An arginine on a loop of the acyl-CoA thioester hydrolase from Geodermatophilus marked one edge of this site, where the light chain of the starting antibody Fv gathered around it. Beside it ran strands bearing both charged and hydrophobic side chains. All structures and binding outcomes here were computed predictions, not laboratory measurements.

Target: MLGLLEDARLAMAAPGAGIILARLEIDYLRQVHYRVSEHLTVSSTITRLGRSSIGMRQDLTQDGELALRADMVLVAFDYAADATSPLTEQQRAHWSQWLVG

Starting design: VH: QVQLQQSGPELEKPGASVKISCKASGYISTRDDFNWVKQSHGKSLEWIGLIVLGSGETSYNQKFRGKATLTVDKSSSTAYMDLLSLTSEDSAVYFCARTNFLEMDDGYWGSGTPVTVSS VL: DIELTQSPAIMSASPGEKVTMTCSASSSVLLLHWYQQKSGTSPKRWIYDVDMLVSGVPGRFSGSGSGNSYSLTISSVEAEDDATYYCQQVGPRLFTFGSGTKVEIK

In silico complex, binder last:
């Protein structure tokens, strides 16, 4: 299950951007079952944009029922400088497309 | 408006244990952290640890492992800290602070619980 | 463990003066916050994520820095700024407070 959430985050990431998972909290609301004809949906939203930090919620639904809710903080990171970095205007615009109120 | 009500001052003898509480009034989220912070007289702040309201998961400063135990009662939105085997070095004001890691500009602190351990 | 060393430990300033204090980390930090604590009261988060002011914090306050070195600046101090200021690092496993800078307003 966590791999599915990570795959969805990677699909949202801009090329070349460094992101570190700084905090993760998960509610396991329903047991998720693997079945041949099942529909699993990951929905990802940005709940907050800070200087270098990104608040994100990921919900996993199975057959229209919320099964798992993850809330997290991601931090923009410059691996060359080995330090957190401010979100660029381009990165901020990119993440803002999933921003909810 | 959220407020944190901490239990009153404690006067204890060496070797005793004490349990102090921090009750949140107002709305509270399962993502809220209850942090505990020690401040000895005239000294800096020391982070003891946190407990997440919803999951009950804890994280401790290594210095306080075996000294402090954090628990939470979800139904009353009350966090507890047990201090064990008290010595005079445990004399301090102990603060609780409620934060939500998703709302970094949001946080509420209790007024602190003084603990005095007499020699 | 990450140590946060603040400088100076104590400083005096007159109203209207610019004040700058530093927070040096023993290794890189992920998130850095600042707290203000007035005498006899509990601390309050003042600046979060290096340079973001908490709602209600006066605009004369600013934060800066990256990697191992961070600063809090008050562009023109006022009497109400008499307090101790603490930096805090927040990592995945451990939080740490800095040693503190006490600002005394004459």
């Amino acid at each position: 299950m966590l791999g599915l959430l990570e795959d969805a985050r990677l699909a949202m990431a801009a090329p070349g951007a460094g992101i570190i998972l700084a905090r993760l909290e998960i509610d396991y609301l329903r047991q998720v079952h693997y079945r041949v004809s099942e529909h699993l949906t990951v929905s990802s939203t940005i709940t907050r944009l800070g200087r270098s930090s990104i608040g994100m919620r990921q919900d996993l639904t199975q057959d229209g029922e919320l099964a798992l809710r993850a809330d997290m903080v991601l931090v923009a990171f410059d691996y060359a400088a080995d330090a957190t970095s401010p979100l660029t205007e381009q990165q901020r615009a990119h993440w803002s497309q999933w921003l909810v109120g | 408006q959220v407020q944190l009500q901490q239990s009153g001052p404690e006067l204890e003898k060496p070797g005793a244990s004490v349990k102090i509480s921090c009750k949140a009034s107002g709305y509270i989220s399962t993502r809220d952290d209850f942090n505990w912070v020690k401040q000895s007289h005239g000294k800096s702040l020391e982070w003891i640890g946190l407990i997440v309201l919803g999951s009950g998961e804890t994280s401790y400063n290594q210095k306080f492992r075996g000294k402090a135990t954090l628990t939470v009662d979800k139904s009353s939105s009350t966090a507890y800290m047990d201090l064990l085997s008290l010595t005079s070095e445990d004399s301090a004001v102990y603060f609780c602070a409620r934060t939500n890691f998703l709302e970094m500009d949001d946080g509420y602190w209790g007024s602190g619980t003084p603990v005095t351990v007499s020699s | 463990d990450i140590e946060l060393t603040q400088s100076p430990a104590i400083m005096s300033a007159s109203p209207g003066e610019k004040v700058t204090m530093t927070c040096s980390a023993s290794s890189s930090v992920l998130l850095l916050h600042w707290y203000q604590q007035k005498s006899g009261t509990s601390p309050k988060r003042w600046i979060y994520d290096v340079d973001m002011l908490v709602s209600g914090v006066p605009g004369r306050f600013s934060g800066s820095g990256s990697g191992n070195s961070y600063s809090l600046t008050i562009s023109s101090v006022e009497a109400e700024d008499d307090a101790t200021y603490y930096c805090q690092q927040v990592g995945p496993r451990l939080f740490t407070f800095g040693s503190g800078t006490k600002v005394e307003i004459k």

Numbering is sequential along each chain, without an antibody numbering scheme.

## Round 1: heavy 103

Heavy E103D shortened a CDR-H3 glutamate that grazed target Arg48. Predicted affinity fell sharply. The variant could not be placed reliably, leaving no contacts to explain why.

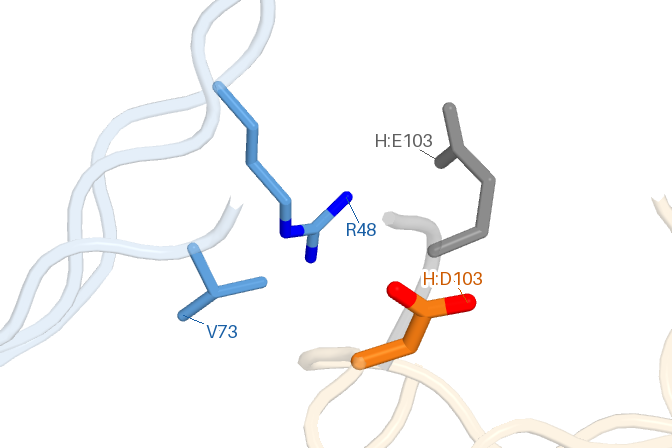
Heavy E103D laid onto the earlier pose near target Arg48 and Val73, with the old side chain gray, the new orange and target residues blue. Only one of the repeated predictions is pictured each time, with dashes for its possible hydrogen bonds; the text counts only contacts that most of the models share.

## Round 2: heavy 52 and 103

Heavy E103D returned with heavy V52I in CDR-H2, where valine had rested against target Glu25. Predicted affinity rose, and this became the running best. Heavy Asp103 formed a salt bridge with target Arg48, as did light Arg93 with target Glu25. Ile52 hardly touched the target, yet it reversed the previous outcome, perhaps by shifting how the loops sat.

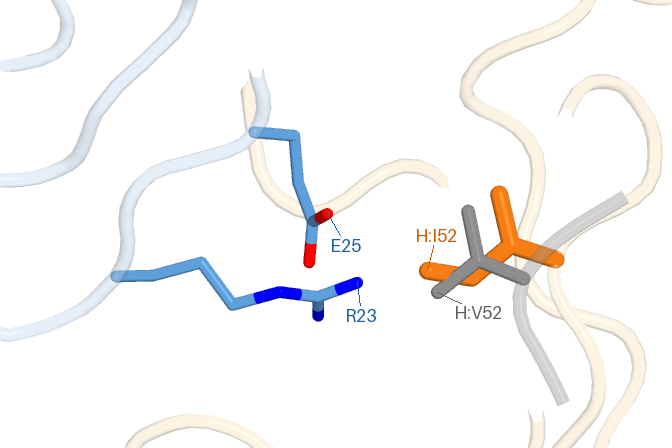
Heavy V52I beside target Arg23 and Glu25.

## Round 3: light 30 and 92

Light L30I changed a CDR-L1 leucine lying against target Ile20, Ala22 and Phe77. Light P92M replaced a CDR-L3 proline that touched target Ala22 and hydrogen-bonded through its backbone to Arg23. Predicted affinity held level, so neither was kept. Ile30 met target Ile20 and Val75, and Met92 met Ala22 and Arg23, apparently an even trade.

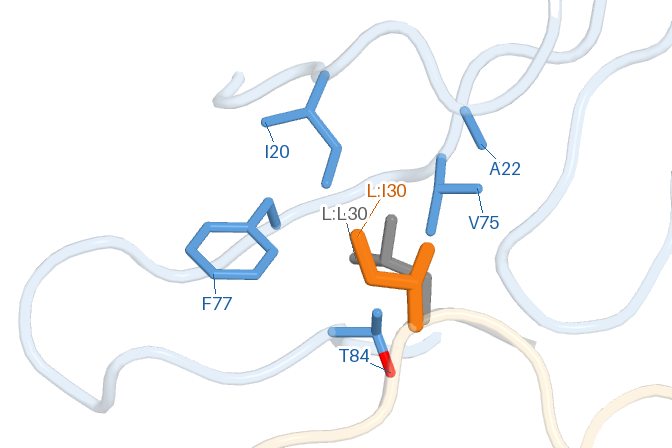
Light L30I among target Ile20, Ala22, Val75 and Phe77.

## Round 4: light 28

Light S28K replaced a CDR-L1 serine hydrogen-bonded to the backbone of target Asp82. Computed binding went down. Lysine kept that bond and added a salt bridge, but light Tyr48 and Asp49 lost hydrogen bonds to target Arg48 and the Ser53 backbone, which may have outweighed the gain.

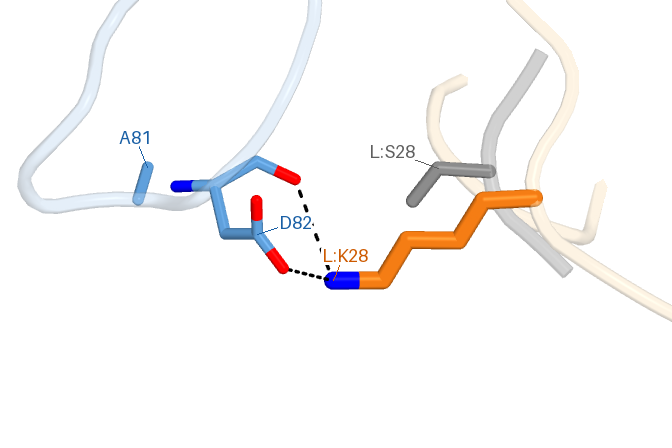
Light S28K near target Ala81 and Asp82.

## Round 5: light 92

Light P92N removed the proline contacting target Ala22 and Arg23. The variant was predicted to bind better and became the running best. Asparagine lay against Arg23. Its small polar side chain may suit that charged neighbor, though the contacts offered no clear explanation.

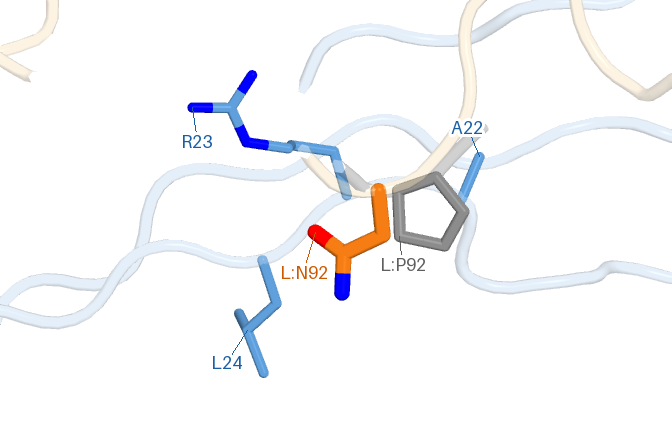
Light P92N beside target Ala22, Arg23 and Leu24.

## Round 6: heavy 31 and light 49

Heavy R31Y replaced a CDR-H1 arginine salt-bridged to target Asp27 and Asp71. Light D49L replaced a CDR-L2 aspartate hydrogen-bonded to the backbone of target Arg51, Ser52 and Ser53. Predicted affinity was far lower, and no dependable complex emerged. Tyrosine lacks the charge and leucine's side chain cannot accept hydrogen bonds, so either could have been responsible.

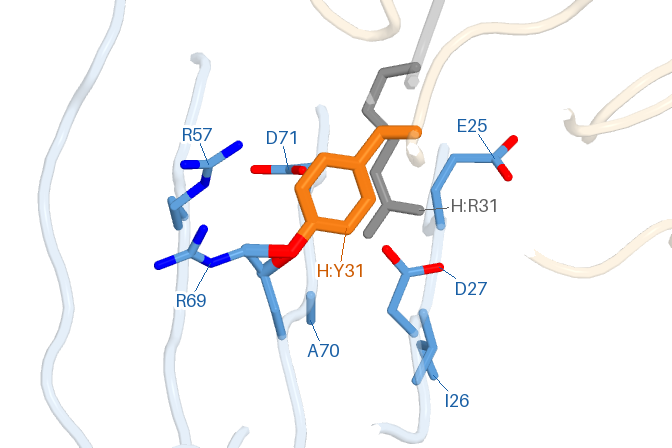
Heavy R31Y with target Glu25, Asp27, Arg69 and Asp71.

## Round 7: heavy 102 and 105

In CDR-H3, heavy L102I altered a leucine against target Asp71, and heavy D105S an aspartate that skimmed target Arg48. Computed binding stayed about the same, and neither advanced. Ile102 still reached Asp71 while Ser105 made no lasting contact, suggesting that the aspartate had contributed little.

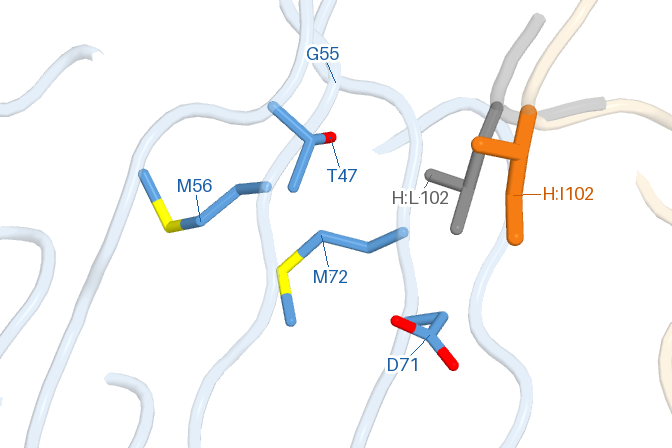
Heavy L102I near target Gly55, Asp71 and Met72.

## Round 8: heavy 101 and light 92

Heavy F101L changed a CDR-H3 phenylalanine spanning target Arg23, Glu25, Asp71, Met72 and Val73, while light N92F replaced the asparagine against Arg23. Predicted affinity fell steeply. Leu101 reached the same residues, but Phe92 moved to target Ala22, and light CDR-L1 lost contacts with target Phe77 and Asp82. Either poorer filling by leucine or crowding by the new ring could explain the loss.

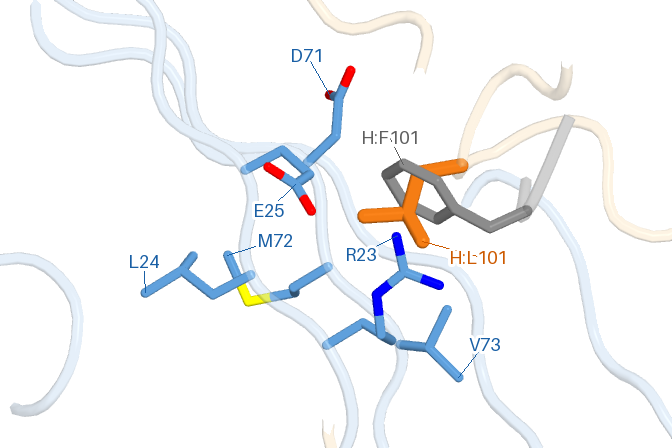
Heavy F101L among target Arg23, Glu25, Asp71 and Val73.

## Round 9: light 28 and 50

Light S28Y replaced the serine bonded to target Asp82, and light V50A trimmed a valine against target Arg51. Predicted affinity was essentially unchanged, so the running best stood. Tyr28 leaned on target Phe77 and Asp82, possibly offsetting the lost hydrogen bond and alanine's fainter contact with Arg51.

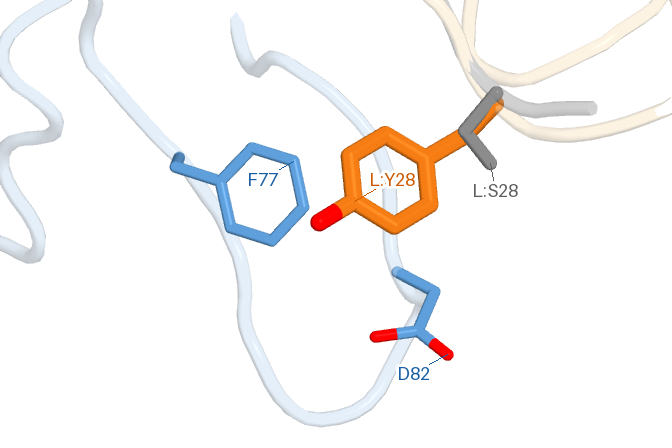
Light S28Y beside target Phe77 and Asp82.

## Round 10: light 30

Light L30Y enlarged the leucine on target Ile20, Ala22 and Phe77. The variant was predicted to bind about as well and was set aside. Tyrosine still covered Ile20 and Phe77, suggesting that this patch accepts several hydrophobic shapes.

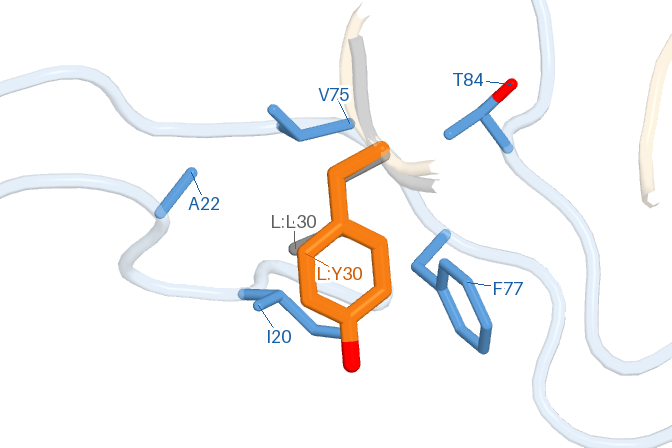
Light L30Y among target Ile20, Ala22 and Phe77.

## Round 11: heavy 102 and light 51

Heavy L102T replaced the leucine against target Asp71, and light D51S removed a CDR-L2 aspartate salt-bridged to target Arg51. Computed binding went up, and both mutations joined the running best. Light Ser51 only brushed Arg51, but Thr102 nestled against target Gly55, Asp71 and Met72. Heavy Asp103 also reached target Thr47, and heavy Asp105 paired with target Arg48. The smaller threonine may have let CDR-H3 settle closer, although neither mutation was tested alone.

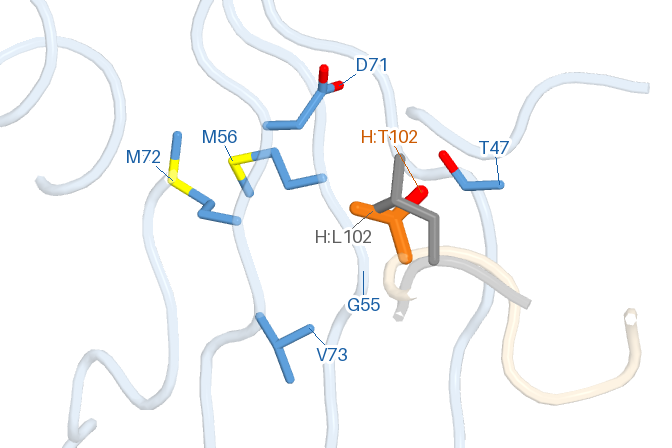
Heavy L102T near target Thr47, Gly55, Asp71 and Met72.

## Round 12: heavy 52 and light 49

Heavy I52W enlarged an isoleucine at the fringe of target Arg23 and Glu25. Light D49N neutralized the aspartate holding the target backbone from Arg51 to Ser53. This pair was predicted to bind far worse, and its placement was uncertain. Tryptophan may have been too bulky, or the target loop may favor a charged hydrogen-bond acceptor.

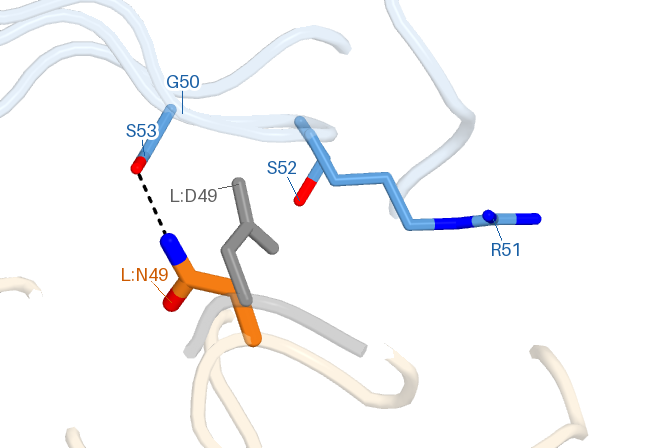
Light D49N with target Gly50, Arg51, Ser52 and Ser53.

## Round 13: heavy 105 and 106

Heavy D105E and D106E lengthened two aspartates, the first paired with target Arg48 and the second without a stable target partner. Predicted affinity scarcely moved, and neither was retained. Glu105 preserved the salt bridge and Glu106 stayed uninvolved, so length seemed unimportant here.

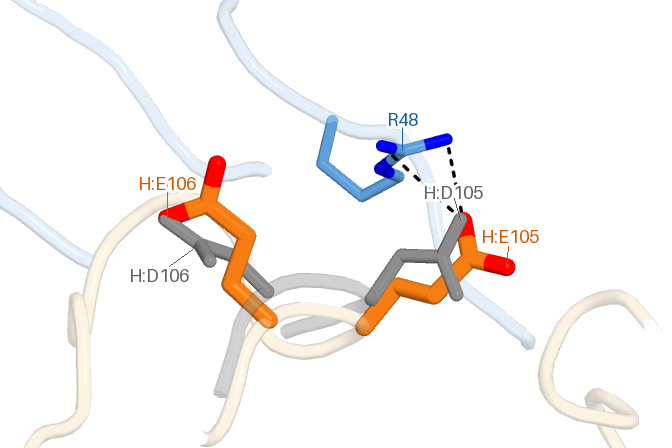
Heavy D105E and D106E with target Arg48.

## Round 14: heavy 31 and 101

Heavy R31Y removed the arginine bridging target Asp27 and Asp71, and heavy F101Q the ring lying across the target strands. Computed binding dropped a long way. Tyr31 touched target Ile26 and Asp27 and hydrogen-bonded to Asp71, while Gln101 retained only target Arg23. Lost charge pairing, lost packing or both were the likely cause.

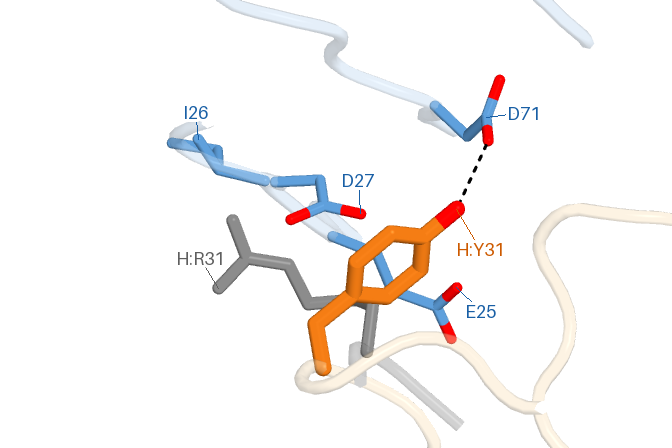
Heavy R31Y near target Glu25, Ile26, Asp27 and Asp71, with the old binder laid onto the new pose.

## Round 15: heavy 52 and light 95

Heavy I52L and light F95Y changed residues that each grazed target Arg23, the isoleucine also skimming Glu25. Predicted affinity was similar, leaving the running best in place. Leu52 remained peripheral, and Tyr95 hydrogen-bonded to Arg23, perhaps gaining no more than it cost to displace water.

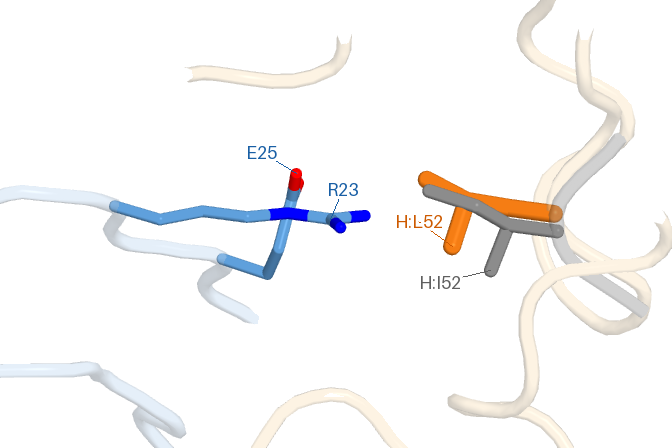
Heavy I52L beside target Arg23 and Glu25.

## Round 16: heavy 31 and 33

Heavy R31K swapped the arginine paired with target Asp27 and Asp71, and heavy D33N neutralized the CDR-H1 partner of target Arg23. Predicted affinity was much lower. Lysine kept the salt bridges but lost a hydrogen bond to the target Glu25 backbone, while Asn33 gave up the bridge to Arg23. Either loss may have unsettled CDR-H3, which also shed some contacts.

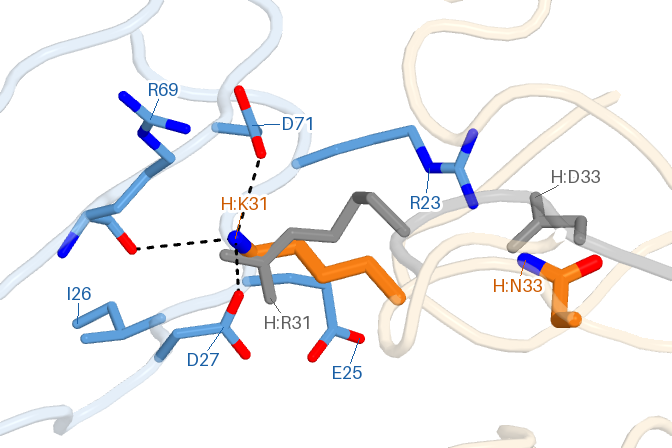
Heavy R31K and D33N with target Arg23, Glu25, Asp27 and Asp71.

## Round 17: heavy 103 and 105

Heavy D103S and D105N neutralized the aspartates salt-bridged to target Arg48. Computed binding held steady, and the pair was not adopted. Ser103 bonded to Arg48 through its own backbone, Asn105 still lay against it, and heavy Thr102 gained a hydrogen bond to target Thr47. These neutral contacts apparently compensated.

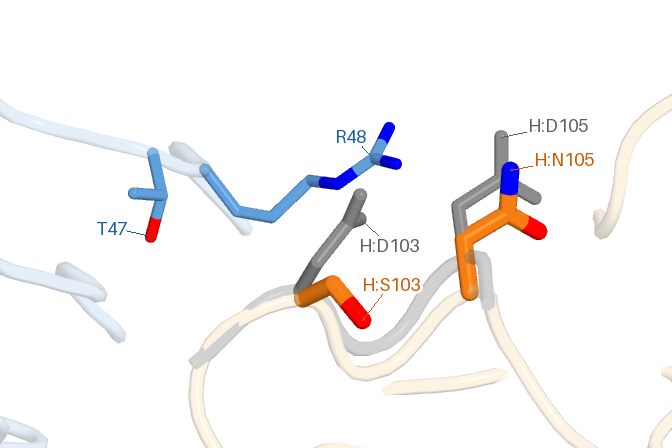
Heavy D103S and D105N beside target Thr47 and Arg48.

## The resulting design

The overall best came from round 11 and carried heavy V52I, L102T and E103D with light D51S and P92N. Its predicted affinity was far higher than the starting design's, and its interface was modelled with confidence.

Final design: VH: QVQLQQSGPELEKPGASVKISCKASGYISTRDDFNWVKQSHGKSLEWIGLIILGSGETSYNQKFRGKATLTVDKSSSTAYMDLLSLTSEDSAVYFCARTNFTDMDDGYWGSGTPVTVSS VL: DIELTQSPAIMSASPGEKVTMTCSASSSVLLLHWYQQKSGTSPKRWIYDVSMLVSGVPGRFSGSGSGNSYSLTISSVEAEDDATYYCQQVGNRLFTFGSGTKVEIK

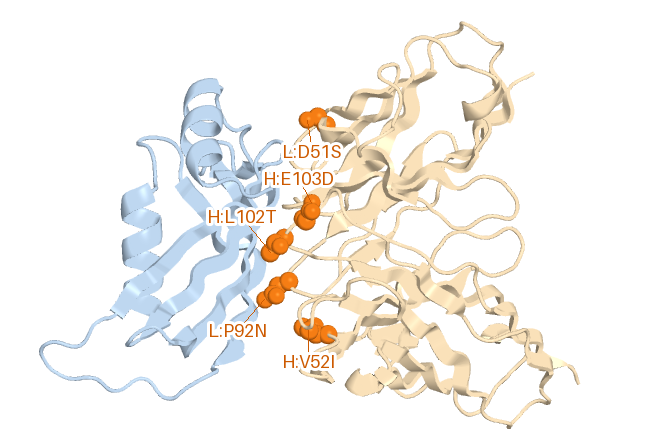
The whole final complex, with the target pale blue, the binder pale orange and side chains that differ from the start as orange spheres.

## What this target wants

The predictions favored arginine at heavy 31 for target Asp27 and Asp71, aspartate at heavy 33 for target Arg23, and phenylalanine at heavy 101 across the strands. They also favored aspartate at light 49 for the backbone around target Arg51. Every variant that altered these positions was predicted to bind far worse, even with conservative replacements. Each carried two mutations, however, so the importance of any single position remains an inference.

Around that core, the models favored a medium aliphatic residue at heavy 52, small polar residues at heavy 102 and light 92, and hydrophobic cover from light 30 over target Ile20 and Phe77. Heavy 103 and 105 accepted acidic or neutral polar side chains near target Arg48, although the effect of heavy E103D depended on heavy 52.

The predictions argued against disturbing the core or adding salt bridges for their own sake. Computed binding went down in a variant that gained one to target Asp82, and up in a variant that gave one up at target Arg51.